# Nanobody substitutions against a NIPSNAP domain

The target, a NIPSNAP domain-containing protein from the TACK group: MLYIFNFNLKEYKVMEYQKFIKENEKTMVEHAPKGWKYMGTYFYVLGFGPYTAAQFWEISDYADFDTFRNHEDPTWLKLMERSMEFGTPEPTPAWLLREAGDTKITEPKKKP

The starting nanobody (VHH): QVQLVESVGGLVQPGDSLRLSCAASGPGSSPLIYAWFRQVPGKEREFVSHIIRESLTYYADSVEGRFTISRDSAKRTVYLQMNTLAPEDTAAYYCAAGRLFLFPPDDEDAYQSWGQGTLVTVSS

Modelled complex:
């Protein structure tokens, strides 16, 4: 399942947030909760949504939300605390998507 | 785990004010986010307000301008000042605390710790 967390950044903090992600992304992945696979951070292009950015995470089942809520890794918690300094306080939606199975285009088999 | 205990609510008249408090106890670092939710009997629990760190606040439209969330880090306590109360504010009020993002702050799933709730009744 694909978990999408949308969020808004303070107008003057977008470049600082991009630098923060660039510098800390590897550490975030190393310390993330079990079952949470980081897929990337993306900025909305002007005119294509009401938010500044989204983070994409892959998870396997609903139990992964409990793992997330109970995750107490100090490095992870500190990174989350720092990341919130860039954001605005208004809530934004999160989305949970399941893959539509067997609908992806597959590459043609290569000749031996 | 942080334990949360709300103050006693009450029965009040329309237009009255009431202040709720929520004391946090237990080991570990202080929560990054506190929130208030409320539940009218027979309805789903709804978001009221949250505070991030010391002063980054947000309110549901139904309470903005009437309710104020605040915290006292030295007392490990969060408050909800409710002014100009109306019968539609009658609900069980719940304090919540969290340390994680990746959940919307108005989503119950953002919070790891919850109080038992306190009843506020505004007479009609």
């Amino acid at each position: 399942m694909l978990y999408i967390f949308n969020f808004n950044l303070k107008e003057y903090k977008v470049m600082e947030y991009q630098k923060f992600i660039k510098e800390n992304e590897k550490t975030m992945v190393e310390h993330a909760p079990k079952g949470w696979k980081y897929m990337g951070t993306y900025f909305y292009v002007l005119g294509f949504g009401p938010y500044t950015a989204a983070q994409f995470w892959e998870i396997s089942d609903y139990a992964d939300f409990d793992t997330f809520r109970n995750h107490e890794d100090p490095t992870w918690l500190k990174l989350m605390e720092r990341s919130m300094e860039f954001g605005t306080p208004e809530p934004t939606p999160a989305w949970l998507l399941r893959e539509a199975g067997d609908t992806k285009i597959t590459e043609p088999k290569k000749k031996p | 785990q942080v334990q949360l205990v709300e103050s006693v609510g009450g029965l009040v008249q329309p237009g009255d004010s009431l202040r709720l408090s929520c004391a946090a106890s237990g080991p570990g670092s202080s929560p990054l986010i506190y929130a208030w939710f409320r539940q009218v009997p027979g309805k789903e629990r709804e978001f009221v307000s949250h505070i991030i760190r010391e002063s980054l606040t947000y309110y549901a439209d139904s309470v903005e301008g009437r309710f104020t969330i605040s915290r006292d880090s030295a007392k490990r306590t969060v408050y909800l000042q409710m002014n100009t109360l109306a019968p539609e504010d009658t609900a069980a009020y719940y304090c919540a605390a969290g340390r994680l993002f990746l959940f919307p702050p108005d989503d119950e799933d953002a919070y790891q710790s919850w109080g038992q709730g306190t009843l506020v009744t505004v007479s009609s």

Numbering is sequential along each chain, not by an antibody scheme. All structures are computed, as is each verdict on whether binding rises, falls or holds.

The site combines a hydrophobic face, including target Y3, F5 and W57 on strands and F65, F68 and M84 on helices, with a proline-rich loop from P89 to P93. Charged residues border it. The binder's CDR3 covers the aromatic residues, CDR2 meets the loop, and CDR1 rests near target M84. Each step makes one substitution in the reference, the best design so far.

## Beside the proline-rich loop

As a variant of the starting design, D106E is predicted to be a far weaker binder. Binder D106 in CDR3 lies against target P91, while the glutamate variant has no reliable pose. The charge is unchanged, so the aspartate's particular geometry may matter, though its contact does not show how.

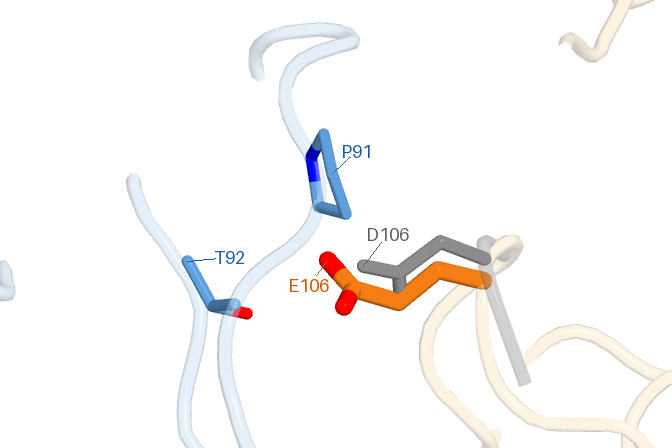
D106E near target P91 and T92, with the old side chain gray, the new one orange and target residues blue. Only one of the repeated predictions is pictured each time, with dashes for its possible hydrogen bonds; some don't hold up in repeat predictions, and the text doesn't count them.

For H50L, the predicted result is a large setback. Binder H50 in CDR2 rests on target P89 and hydrogen-bonds to its backbone. A leucine side chain cannot make that bond, which may be why the variant cannot be placed with confidence.

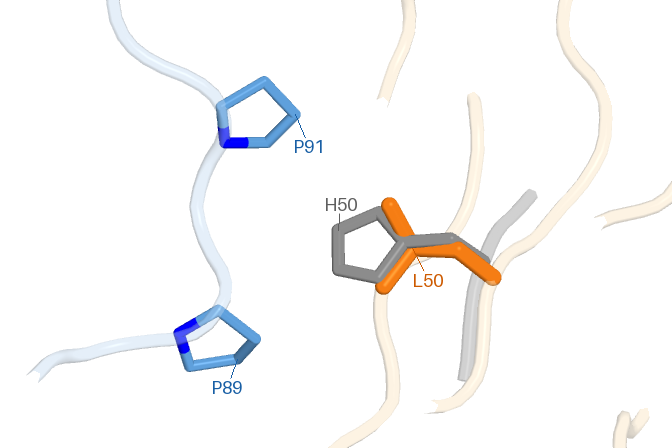
H50L beside target P89 and P91.

## Along the helices

L100G brings a predicted gain in complex formation. Binder L100 in CDR3 touches target F68, R69 and M80, whereas glycine keeps no lasting contact. Its neighbour F101, however, now reaches target L77 and E81. Removing the side chain may give the loop the room or flexibility to seat that ring better. L100G enters the reference.

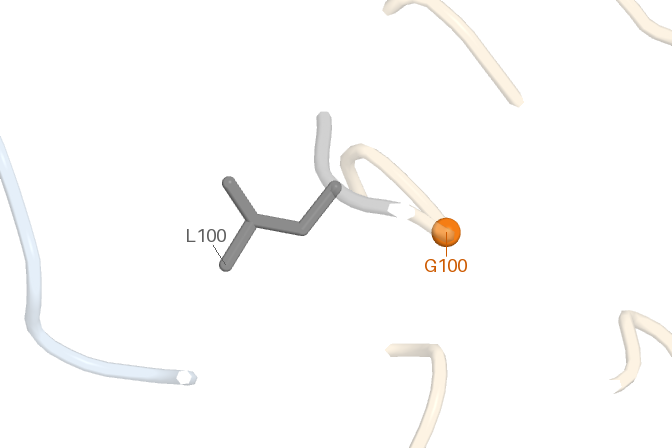
L100G, with the old binder overlaid on the new pose and no target residue near enough to draw.

By the model's reckoning, the L32F variant binds about as well as the reference. Either side chain at this CDR1 position lies against target E81 and M84. Elsewhere, binder L102 picks up target W36, and binder R53 loses a hydrogen bond to the backbone of target E81. The larger ring appears to fit without adding much, so L32 stays.

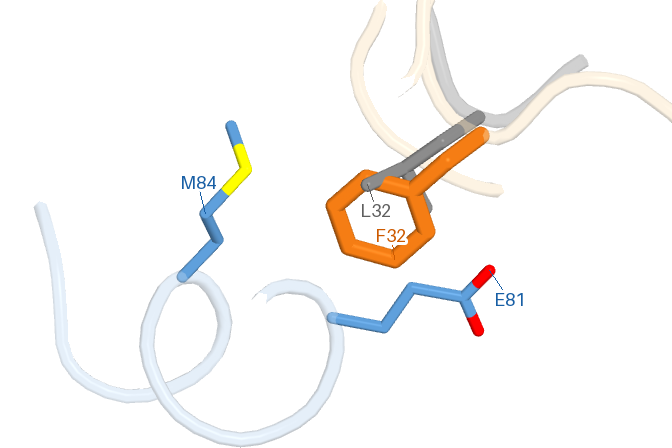
L32F beside target E81 and M84.

Given R99Y, the variant is expected to fall short of the reference. Binder R99 in CDR3 forms a salt bridge with target E72 and leans on target L77. Tyrosine keeps the L77 contact but has no positive charge to offer E72, a likely source of the loss. Binder F101 also leaves target E81, while binder L102 gains target W36.

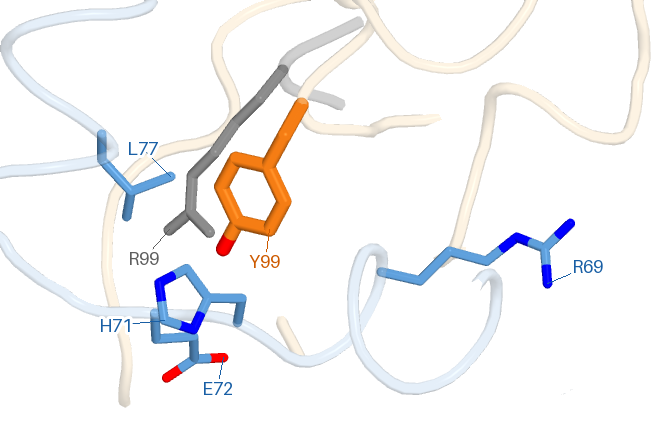
R99Y with target R69, H71, E72 and L77.

As a variant of the reference, F103V is a roughly equal binder in the prediction. Binder F103 in CDR3 covers target F65, F68 and R69, while valine only grazes target Y3, F5 and F68. Binder L102 gains target W76, and binder F101 loses target F68. The contacts do not explain why so much packing is dispensable. F103 is kept.

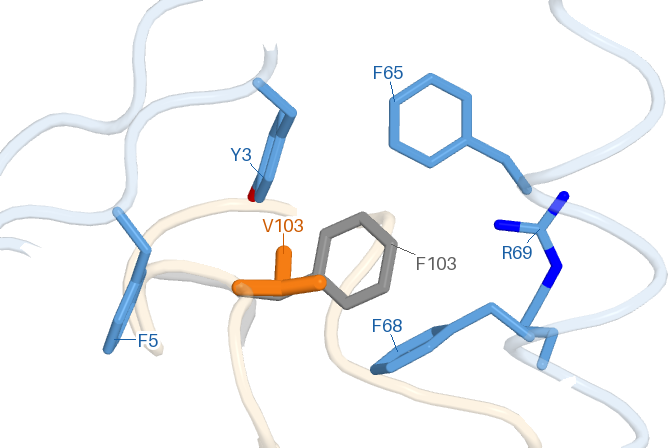
F103V among target Y3, F5, F65, F68 and R69.

## CDR3 positions 106 and 101

D106I amounts to a severe predicted setback. The aspartate sits against target P91, and with isoleucine no dependable pose emerges. A hydrophobic side chain might seem a natural partner for proline, yet it serves no better than glutamate. Perhaps the short, polar aspartate helps shape CDR3.

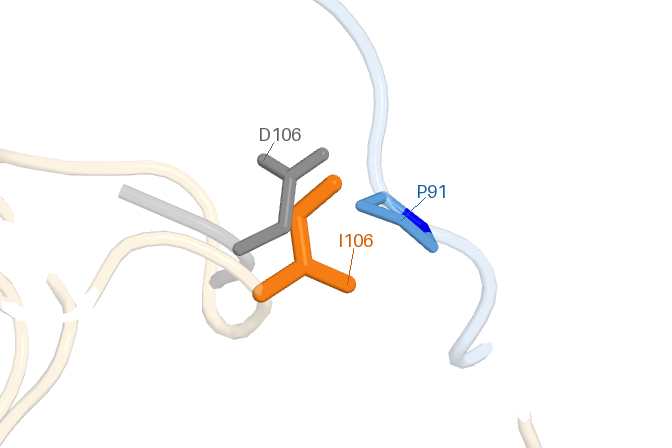
D106I beside target P91.

The computed consequence of F101R is a loss in binding. Binder F101 nestles among target F68, L77, M80, E81 and M84. Arginine keeps M84, shifts toward target F5 and F7, and hydrogen-bonds to the backbone of target S83. Binder L102 adds target W36 and W76, and binder D109 pairs with target R69. These additions apparently cannot offset replacing an aromatic ring with a charge in mostly nonpolar surroundings.

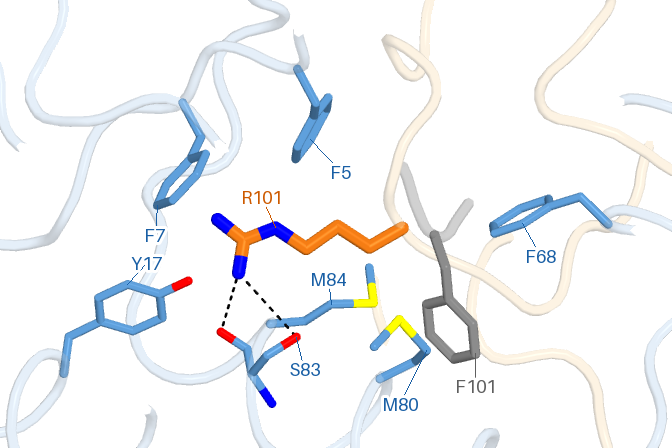
F101R among target F5, F7, Y17, F68, M80, S83 and M84.

## CDR2 and CDR1

The model rates the L56E variant a stronger binder than the reference. Binder L56 in CDR2 rests on target P89. Glutamate preserves that contact and adds a salt bridge to target K10, plausibly because its methylene groups can lie along the proline while its carboxylate reaches the lysine. Binder D109 also pairs with target R69, and binder Y58 slips off target P89. The reference now carries L100G and L56E.

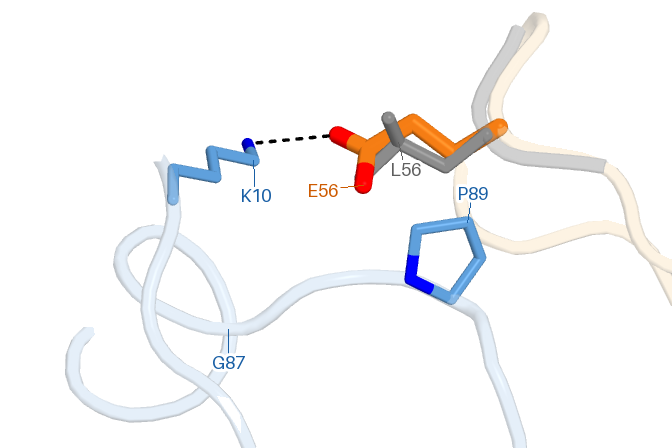
L56E with target K10, G87 and P89.

With S30N, the variant is expected to roughly match the reference. Neither serine nor asparagine at this CDR1 position holds a steady contact with the target, so the polar swap probably goes unfelt at the interface. S30 remains.

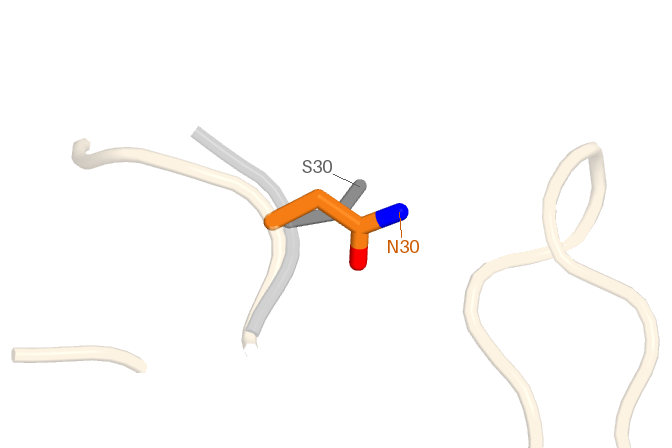
S30N, with no target residue near enough to draw.

Y58R makes the reference a much weaker predicted binder. Binder Y58 in CDR2 lies across target E90 and P91, and the arginine variant lacks a trustworthy pose. Although arginine could in principle pair with E90, the loop seems to prefer a flat ring, a common partner for proline.

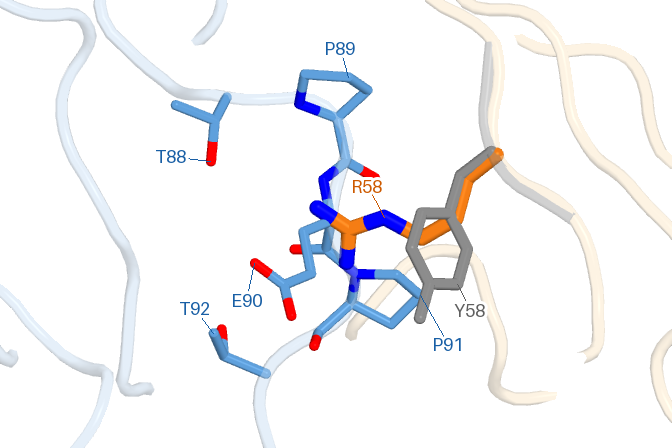
Y58R overlaid on the earlier design's pose, beside the target stretch from T88 to T92.

## CDR3 against target P91 to A94

The modelled verdict on P104L is a major setback. Binder P104 fits against target T92, P93 and A94, while the leucine variant yields no credible placement. Leucine is bulkier and gives up proline's constraint on the backbone, and either difference could disturb the fit.

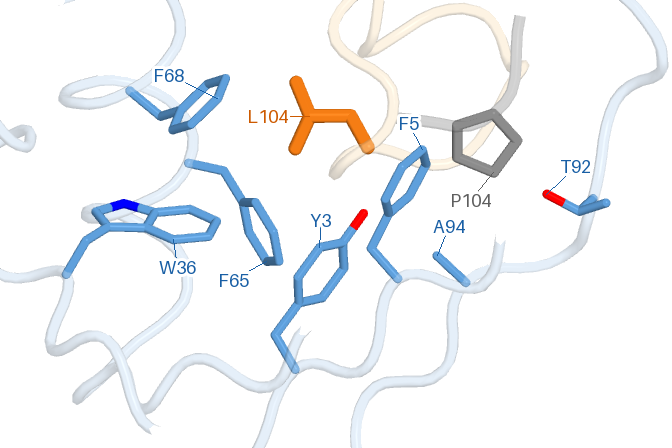
P104L overlaid on the earlier design's pose, with target Y3, F5, F65, F68, T92 and A94.

For P104H, the calculation points to a large loss in complex formation. Proline's fit against target T92, P93 and A94 again gives way to an uncertain pose. An aromatic, polar side chain does no better than an aliphatic one, which suggests a need for proline's compactness or rigidity.

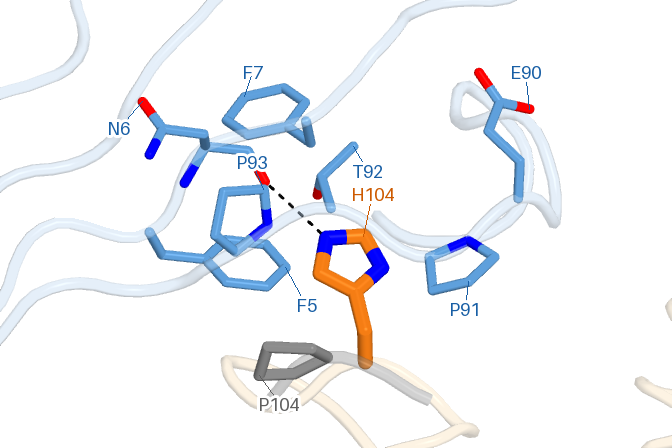
P104H with target F5, N6, F7 and E90 to P93.

As modelled, the D106V variant binds far more weakly than the reference. Valine touches target P91 just as aspartate does. Binder R99 even gains a hydrogen bond to the backbone of target R69, and binder L102 reaches target W36, so the contacts leave the drop unexplained. With glutamate, isoleucine and valine all faring badly, aspartate's combination of short reach and charge may be what counts.

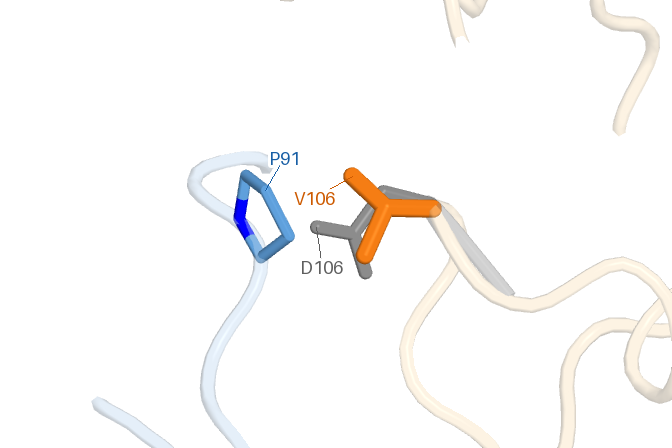
D106V beside target P91.

Given P104A, binding is expected to fall below the reference, though less steeply than with leucine or histidine. Proline's packing against target T92, P93 and A94 dwindles to light contact with target F5, P91 and T92, while binder L102 gains target W36. Excess bulk therefore cannot be the whole story: the proline ring probably both fills this spot and steadies the loop.

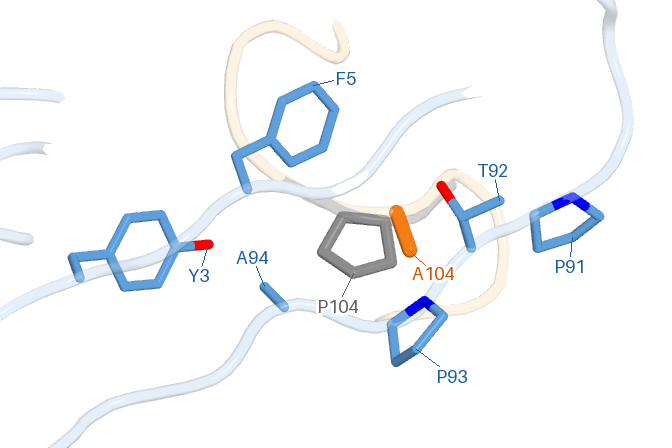
P104A with target Y3, F5 and P91 to A94.

As a variant of the reference, P105L is a stronger predicted binder. Both proline and leucine at binder position 105 lie against target P91, and binder F103 gains contact with target R69. Leucine may cover the target proline better or let CDR3 settle differently, but the contacts do not decide between these. The substitution is carried forward.

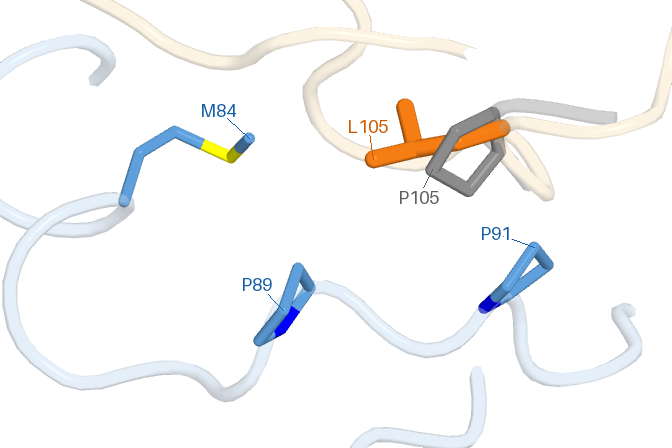
P105L with target M84, P89 and P91.

## The resulting complex

The best design overall combines L56E, L100G and P105L. It is predicted to bind far better than the starting nanobody, with a confidently modelled interface.

Its sequence: QVQLVESVGGLVQPGDSLRLSCAASGPGSSPLIYAWFRQVPGKEREFVSHIIRESETYYADSVEGRFTISRDSAKRTVYLQMNTLAPEDTAAYYCAAGRGFLFPLDDEDAYQSWGQGTLVTVSS

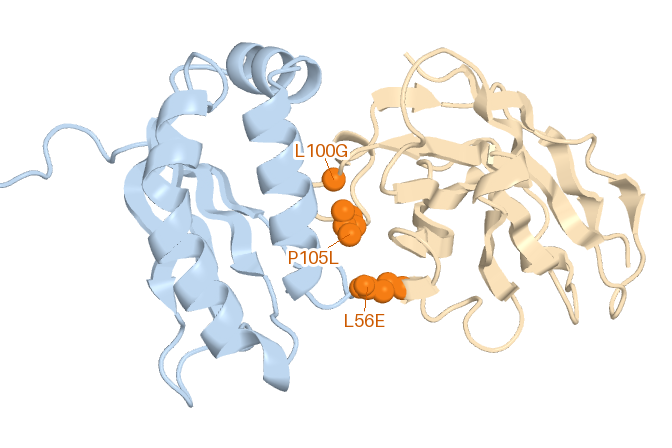
The whole final complex, with the target pale blue, the binder pale orange and the side chains that differ from the start as orange spheres.

## What this target wants

Along the target's proline-rich loop, the predictions favor close-fitting rings: binder H50 with its hydrogen bond to the P89 backbone, Y58 across target E90 and P91, and P104 against target T92 to A94. Beside target P91, they favor aspartate at binder position 106 and leucine over proline at 105.

On the hydrophobic face, they favor an aromatic ring at binder 101, against target F68, M80 and M84, with glycine preceding it. Binder L102 sits on target F5, W57 and F68 and hydrogen-bonds through its backbone to target Y3, although it is never varied. At the rim, complementary charges are preferred, with binder R99 facing target E72 and binder E56 facing target K10. Binder positions 30, 32 and 103 each tolerate the one substitution tried.

The predictions argue against placing a charge at binder 101, removing the charge at 99, or replacing H50, Y58, P104 or D106, where even glutamate for aspartate carries a large expected cost.